Q: The target is a HEPN AbiU2-like domain-containing protein from Sphingobacteriales bacterium 44-61.

Target sequence: MKPANQEEKMLYARMGEAICKIQVLEQALSHCLTVKLNPDVDERDANVFLSRQQSLTFGMVVKLAAKEGAYSDKIQKALEELLAERNWLVHHAMLDSQQGNSIVVTEPILQRIKSIASKAEKFQLILEWDLVEFAQSKGRNISKMIEVLKREKGEKSVEFQWLFS

Starting minibinder: SSEEKKESLDRYLDDLKKVAEENLKKAKKKVGKSKEGREKIRRKINFFESAIRFIDILKEMNAAGKGDVADILGKKLRVFLLYEILV

The predicted pose of the binder on its target:
Amino acid sequence: MKPANQEEKMLYARMGEAICKIQVLEQALSHCLTVKLNPDVDERDANVFLSRQQSLTFGMVVKLAAKEGAYSDKIQKALEELLAERNWLVHHAMLDSQQGNSIVVTEPILQRIKSIASKAEKFQLILEWDLVEFAQSKGRNISKMIEVLKREKGEKSVEFQWLFS
Amino acid sequence: SSEEKKESLDRYLDDLKKVAEENLKKAKKKVGKSKEGREKIRRKINFFESAIRFIDILKEMNAAGKGDVADILGKKLRVFLLYEILV
Repeated sequence: MKPANQEEKMLYARMGEAICKIQVLEQALSHCLTVKLNPDVDERDANVFLSRQQSLTFGMVVKLAAKEGAYSDKIQKALEELLAERNWLVHHAMLDSQQGNSIVVTEPILQRIKSIASKAEKFQLILEWDLVEFAQSKGRNISKMIEVLKREKGEKSVEFQWLFS
Repeated sequence: SSEEKKESLDRYLDDLKKVAEENLKKAKKKVGKSKEGREKIRRKINFFESAIRFIDILKEMNAAGKGDVADILGKKLRVFLLYEILV
């Protein structure tokens, strides 16, 4: 009985999905922030800035965004709330699933992990759309990418409103 | 359904490929006036060509039942595409 049981496999799969989506969000934040903070972009300077951002923790990048005032108060507050959820996922989710010598996966824990994964995916869209709006304010034409993001945003519109409610 | 998710992701990847193809075409039309400008154009061409090949791999992964992984990687690639378009 050394292999994970069905509950453990489900937990690992849900945690894995959430962690991967969080990492994509972290990448998105670093890239979006780099573009917004280097608006008259010399590619070399932007890439150096990005390289430094990619060496930071998610928490440090969120703090940098706050320091630079890159986002609205609503977006910044939501980022900080998601950071707290990411920290629970990474540091506490497995421990909260332990009961004695066993892993016991409760429905509330699974739903929280699924919620983190969903929030990370939706927040990536929020950051990308914010960047698109920034780019449009600078006269850039990115119409095909806008079409891609509009389709994704429309498919998630109810959940998107929830995040900003 | 599993088949609906597979078709939806496949369509999404096609749309993403069109973005990469449009920007590859744009990069190939540019003329660099400096060594740095020509190198930037070369890097962009290489990036968009690689992105197109990667998207085709993601479509193969989706067809092979690895759609959940392909979806995540596609959304990761979307961030890189957006950055390269704007930078």

All structures and binding changes here are computed predictions, not laboratory measurements.

The first step is L82->W in the binder's third helix. What happens?

A: The modelled interaction gets stronger, and this becomes the best design so far. Leucine lies against the target's E128 and L131. Tryptophan keeps those contacts, reaches V132, I142 and M145, and hydrogen-bonds to E128. Its broad ring probably fills this largely hydrophobic patch better, while its NH suits the nearby acid.

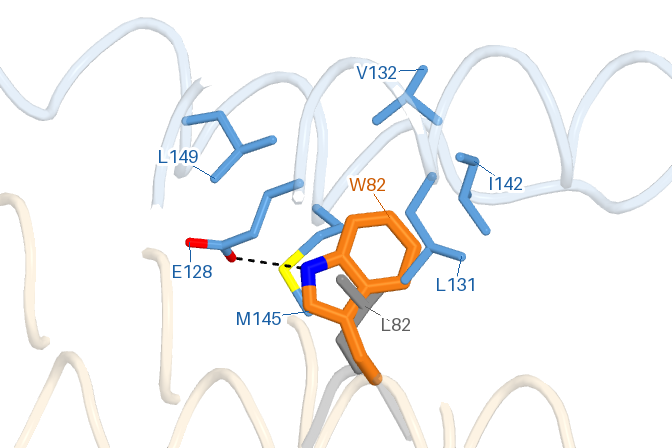
L82->W beside the target's E128, L131, V132, I142 and M145, with the old side chain gray, the new one orange and target residues blue. The close-ups each come from a single predicted structure, whose polar contacts are dashed; only those that persist from model to model count as bonds in the text.

Q: With W82 carried forward, what about L16->H in the first helix?

A: It ranks far lower and is dropped. Both side chains touch the target's V148, but the binder's Y12 loses its contact with that valine, and its E22 loses a salt bridge to the target's K144. A polar ring may sit poorly where leucine offered a nonpolar surface.

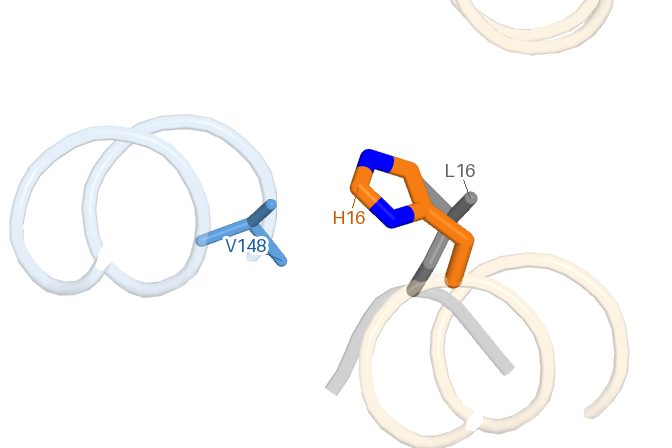
L16->H next to the target's V148.

Q: How do K75->R and V79->T fare together in the third helix?

A: They bring a predicted loss, so neither stays. Arginine keeps lysine's salt bridges to the target's E121 and E152, but comes near the positively charged K156. Threonine meets the target's Q27, A28 and H31 as valine does, with a hydroxyl replacing a methyl. Either charge repulsion or the added polarity could be responsible.

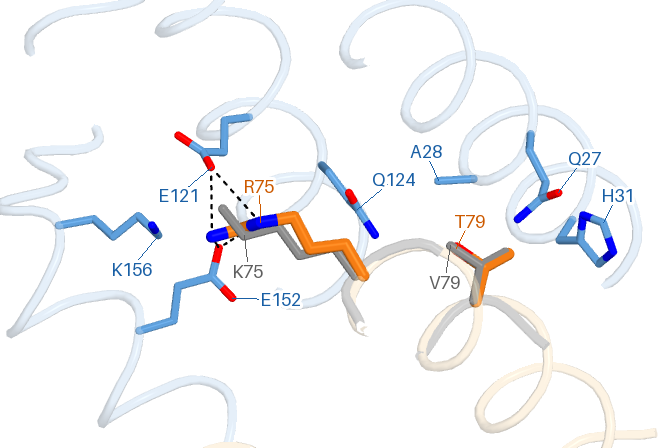
K75->R and V79->T with the target's Q27, A28, H31, E121, E152 and K156.

Q: And V79->T paired with Y12->F in the first helix?

A: This also ranks worse and is set aside. Phenylalanine keeps tyrosine's contact with the target's V148 but loses R151. Threonine stays against the target's A28 and H31, leaves Q27, and hydrogen-bonds to Q124 and E128. Both losing pairs share T79, which hints that valine suits this spot better, though neither isolates it.

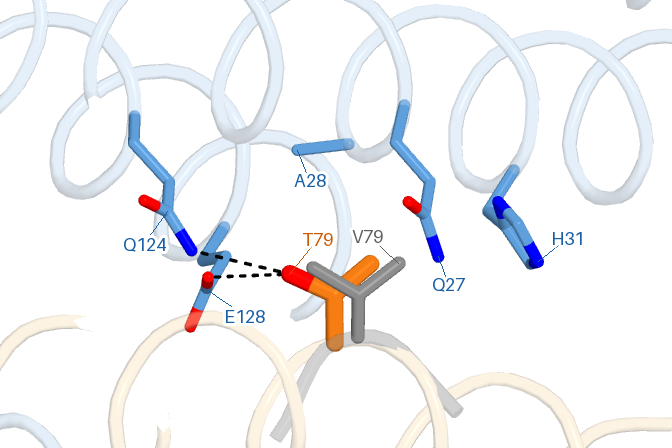
V79->T among the target's Q27, A28, H31, Q124 and E128.

Q: What comes of F80->Y and L81->Y, neighbours in the third helix?

A: The modelled interaction weakens, and both are discarded. Y80 retains the target's H31 but gives up Q27, while Y81 settles against the target's M145, which leucine only grazes. Meanwhile the binder's Y83 loses contact with the target's H31 and V35, so the larger side chains may be disturbing an existing fit.

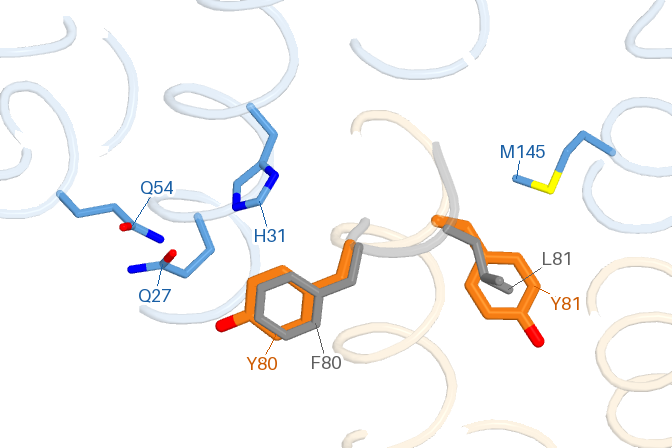
F80->Y and L81->Y near the target's Q27, H31, Q54 and M145.

Q: What does I72->R do, earlier in that helix?

A: It ranks lower, so isoleucine remains. Isoleucine rests against the target's K21, whereas arginine touches C20 instead and forms no salt bridge. A nonpolar side chain is plausibly a better neighbour for that lysine than another positive charge.

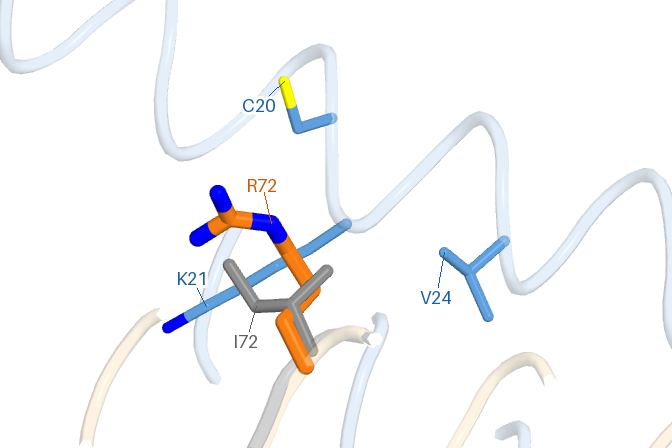
I72->R beside the target's C20, K21 and V24.

Q: How about E36->I in the second helix?

A: The ranking is essentially unchanged, and the substitution is not kept. Glutamate forms a salt bridge with the target's R44 but also sits near the acidic D42. Isoleucine has no lasting contact with the target. The attraction and repulsion may cancel, or this position may simply contribute little.

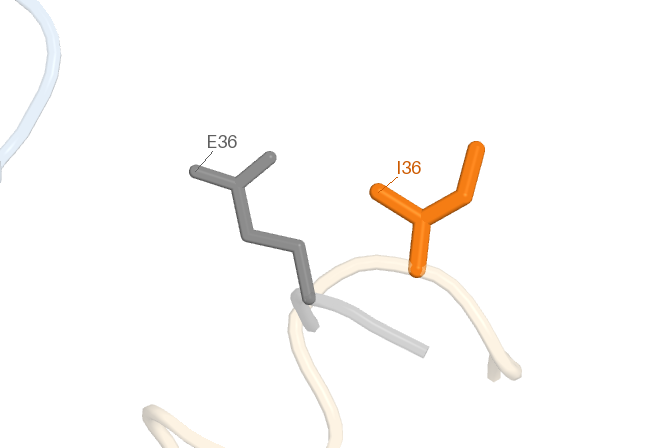
E36->I with the old binder laid onto the new pose and no target residue close enough to be drawn.

Q: What if E36->Y comes with W82->H?

A: That is a large predicted loss, and the pair is dropped. Y36 gives up the salt bridge to the target's R44. H82 still hydrogen-bonds to the target's E128 and touches L131 and M145, but no longer reaches V132 or I142. Since losing the R44 bridge was harmless with isoleucine, the smaller, more polar ring at 82 is the likelier cause.

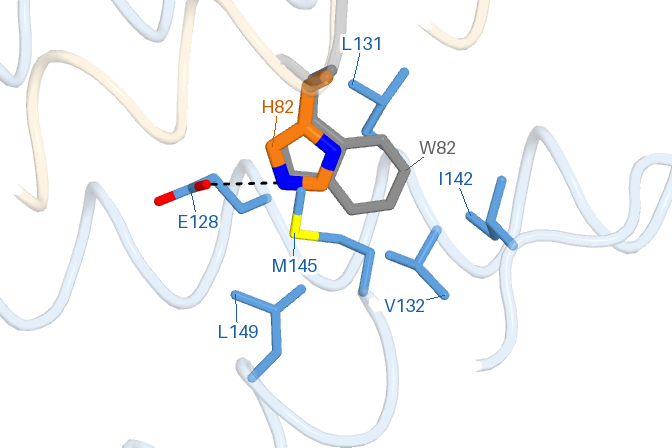
W82->H with the target's E128, L131, V132, I142 and M145.

Q: What happens with Y12->F and, near the end of the third helix, E84->R?

A: The design ranks higher and becomes the best design so far, carrying both substitutions along with W82. F12 again keeps the target's V148 and loses R151. At 84, glutamate sits near the target's like-charged E43, whereas arginine forms a salt bridge with it. Turning repulsion into attraction is a plausible explanation, though neither substitution appears alone.

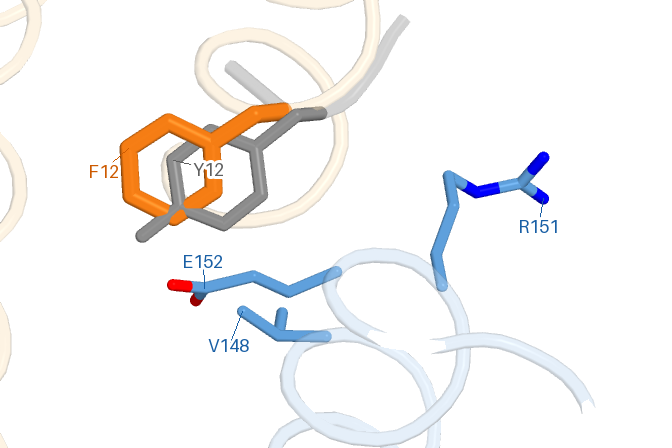
Y12->F near the target's V148, R151 and E152.

Q: On that new background, what does K40->S do in the second helix?

A: The modelled interaction holds about level, and lysine stays. It lies against the target's E43, while serine hydrogen-bonds to the same residue. A positive charge at 40 seems dispensable, perhaps because the binder's R43 and R84 already pair with that acid.

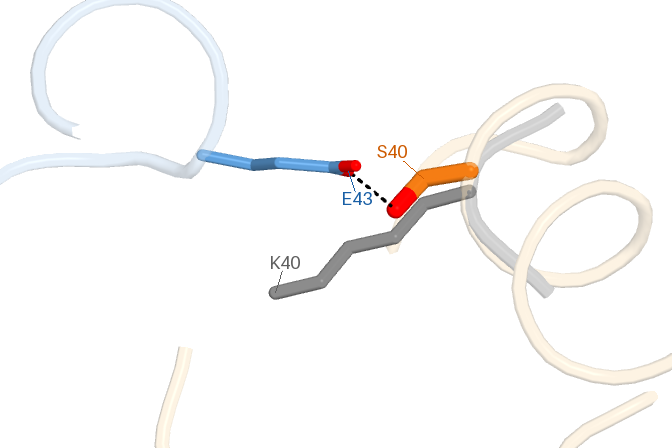
K40->S next to the target's E43.

Q: And R11->M in the first helix with E36->Q in the second?

A: There is no clear predicted gain or loss, so neither is adopted. Methionine keeps arginine's contact with the target's R151 without the like charge. Glutamine only brushes the target's R44, where glutamate makes a salt bridge. The effects could offset each other, or both could be small.

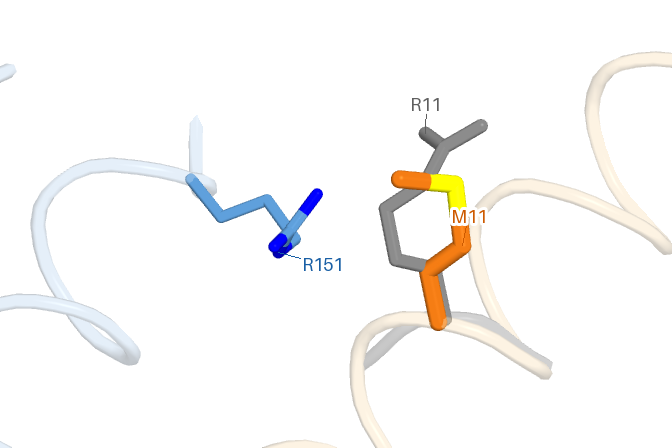
R11->M beside the target's R151.

Q: How does the design respond to K75->N and W82->R?

A: It ranks far worse, and both are discarded. The short, neutral asparagine loses lysine's salt bridges to the target's E121 and E152. R82 forms a salt bridge with the target's E128 and touches L131, but abandons V132, I142 and M145. The new charge pair apparently cannot make up for these losses, and the damage cannot be divided between the two positions.

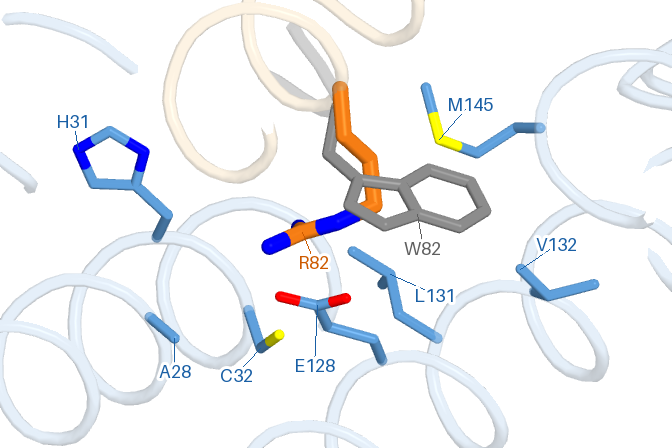
W82->R among the target's H31, E128, L131, V132 and M145.

Q: What about K76->Y in the third helix?

A: The predicted loss is large, so lysine is retained. It rests against the target's V24, but with tyrosine the placement of the binder is too uncertain to read contacts from. The ring might be too bulky here, though no reliable structure shows that.

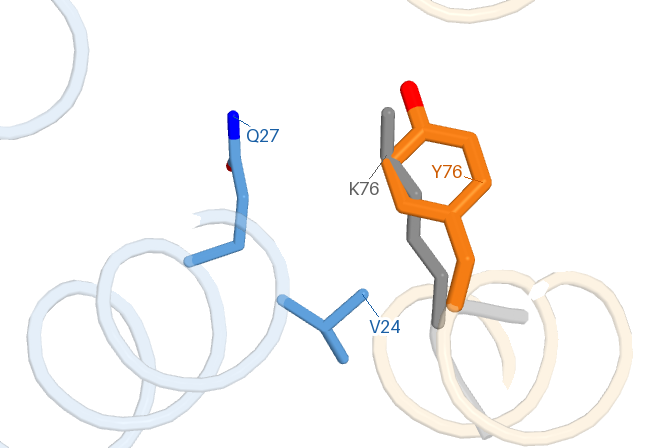
K76->Y near the target's V24 and Q27.

Q: And K76->H, together with D10->E in the first helix?

A: This ranks about the same and is not carried forward. Neither acid at 10 holds a contact with the target. Histidine keeps lysine's contact with the target's V24 and adds Q27. Position 76 therefore seems able to take a small ring, even though tyrosine fares badly.

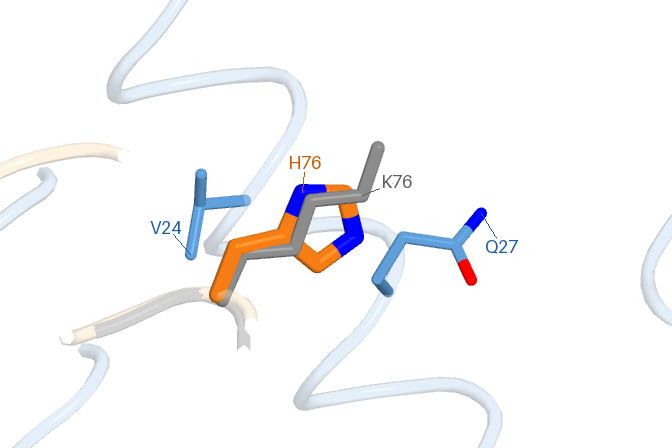
K76->H with the target's V24 and Q27.

Q: What follows from V19->E and E22->W in the first helix?

A: The modelled interaction gets weaker, and the pair is dropped. Valine touches the target's K144 and M145, while glutamate keeps only K144. W22 lies against that lysine, as E22 does. The binder's F12 also loses the target's V148, so a charge at 19 or extra bulk at 22 may unsettle this helix's nonpolar contacts.

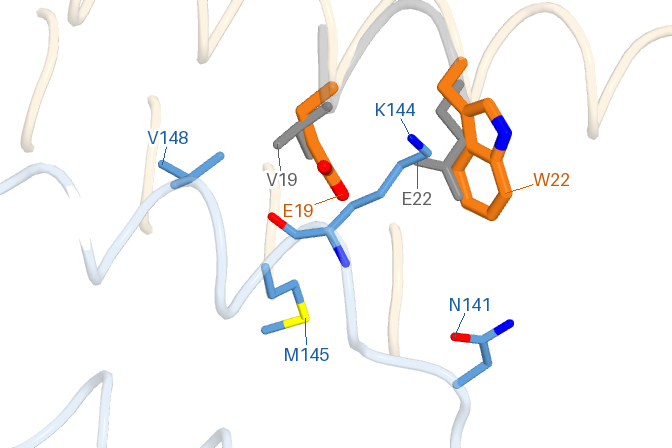
V19->E and E22->W near the target's N141, K144, M145 and V148.

Q: How do R78->V and V79->S fare in the third helix?

A: They rank much lower, and neither stays. Arginine forms salt bridges with the target's E128 and E152 and lies along M145 and L149, whereas valine merely skims Q124 and E128. Serine keeps the target's A28 and H31 and adds hydrogen bonding to H31. The binder's W82 also loses its hydrogen bond to E128. Losing arginine's reach and charge probably matters, though serine may contribute too.

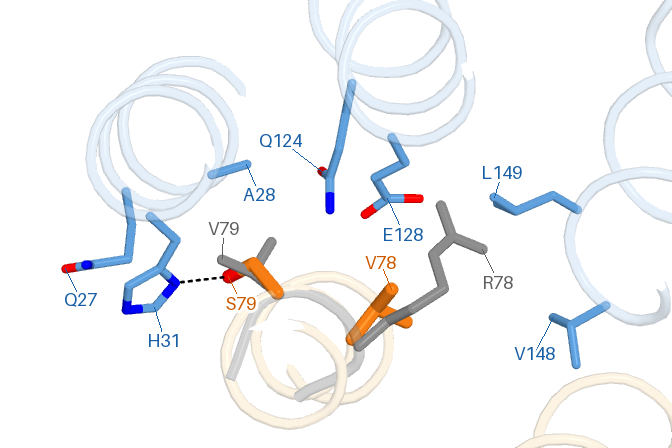
R78->V and V79->S with the target's A28, H31, Q124, E128 and L149.

Q: What about R11->K in the first helix with Y83->A in the third?

A: The modelled interaction is much weaker, so both are set aside. K11 loses contact with the target's R151. Tyrosine lies against the target's H31, T34, V35 and L50, and hydrogen-bonds to N47 and the backbone of A46 and N47. Alanine keeps only H31. Removing that ring and hydroxyl is the likelier cause, although it is not isolated.

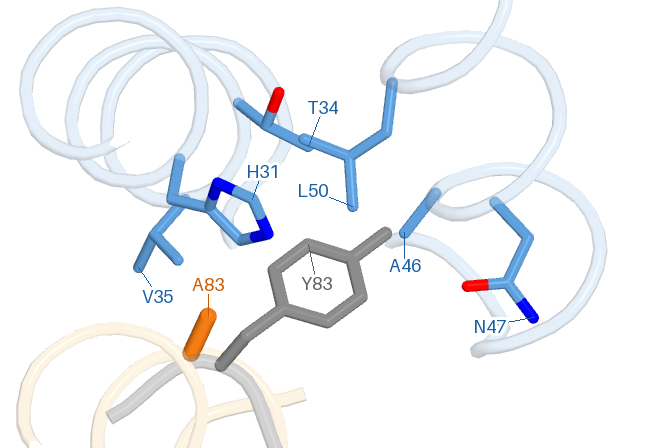
Y83->A among the target's H31, T34, V35, A46, N47 and L50.

Q: Which design comes out best overall?

A: The one carrying Y12->F, L82->W and E84->R. It ranks far higher than the start, and its interface is predicted with confidence.

Final sequence: SSEEKKESLDRFLDDLKKVAEENLKKAKKKVGKSKEGREKIRRKINFFESAIRFIDILKEMNAAGKGDVADILGKKLRVFLWYRILV

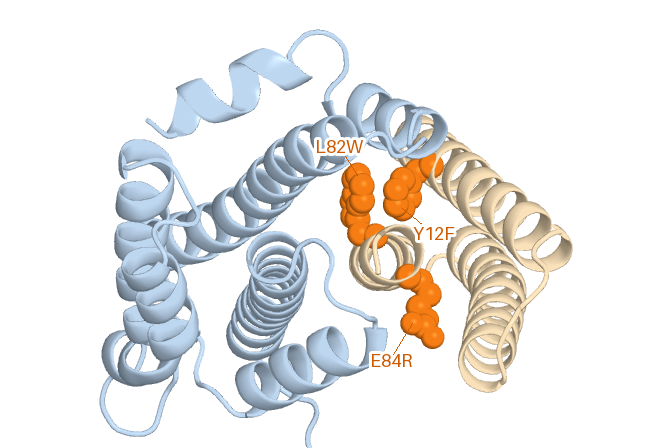
The whole final complex, with the target pale blue, the binder pale orange and side chains that differ from the start as orange spheres.

Q: What does this target want from a binder?

A: The predictions favor an interface built on the binder's third helix. Tryptophan at 82 has the most direct support, covering the target's hydrophobic patch around L131, V132, I142 and M145 while hydrogen-bonding to E128. Tyrosine at 83 offers a similar blend of ring contact and hydrogen bonding near the target's H31 and N47.

Around these, the predictions favor long, positive side chains facing target acids: K75 for E121 and E152, R78 for E128 and E152, and R84 for E43. That evidence comes from paired substitutions, so it is less certain. Nonpolar residues look preferable at binder positions 16, 19, 72 and 79, while 10, 36 and 40 appear more forgiving.

The predictions argue against histidine at 16, arginine at 72 and tyrosine at 76. More tentatively, they also disfavor histidine or arginine at 82, tyrosines at both 80 and 81, and shortening 75, 78 or 83. A new hydrogen bond or salt bridge does not ensure a predicted gain, especially when nonpolar contact is lost along the way.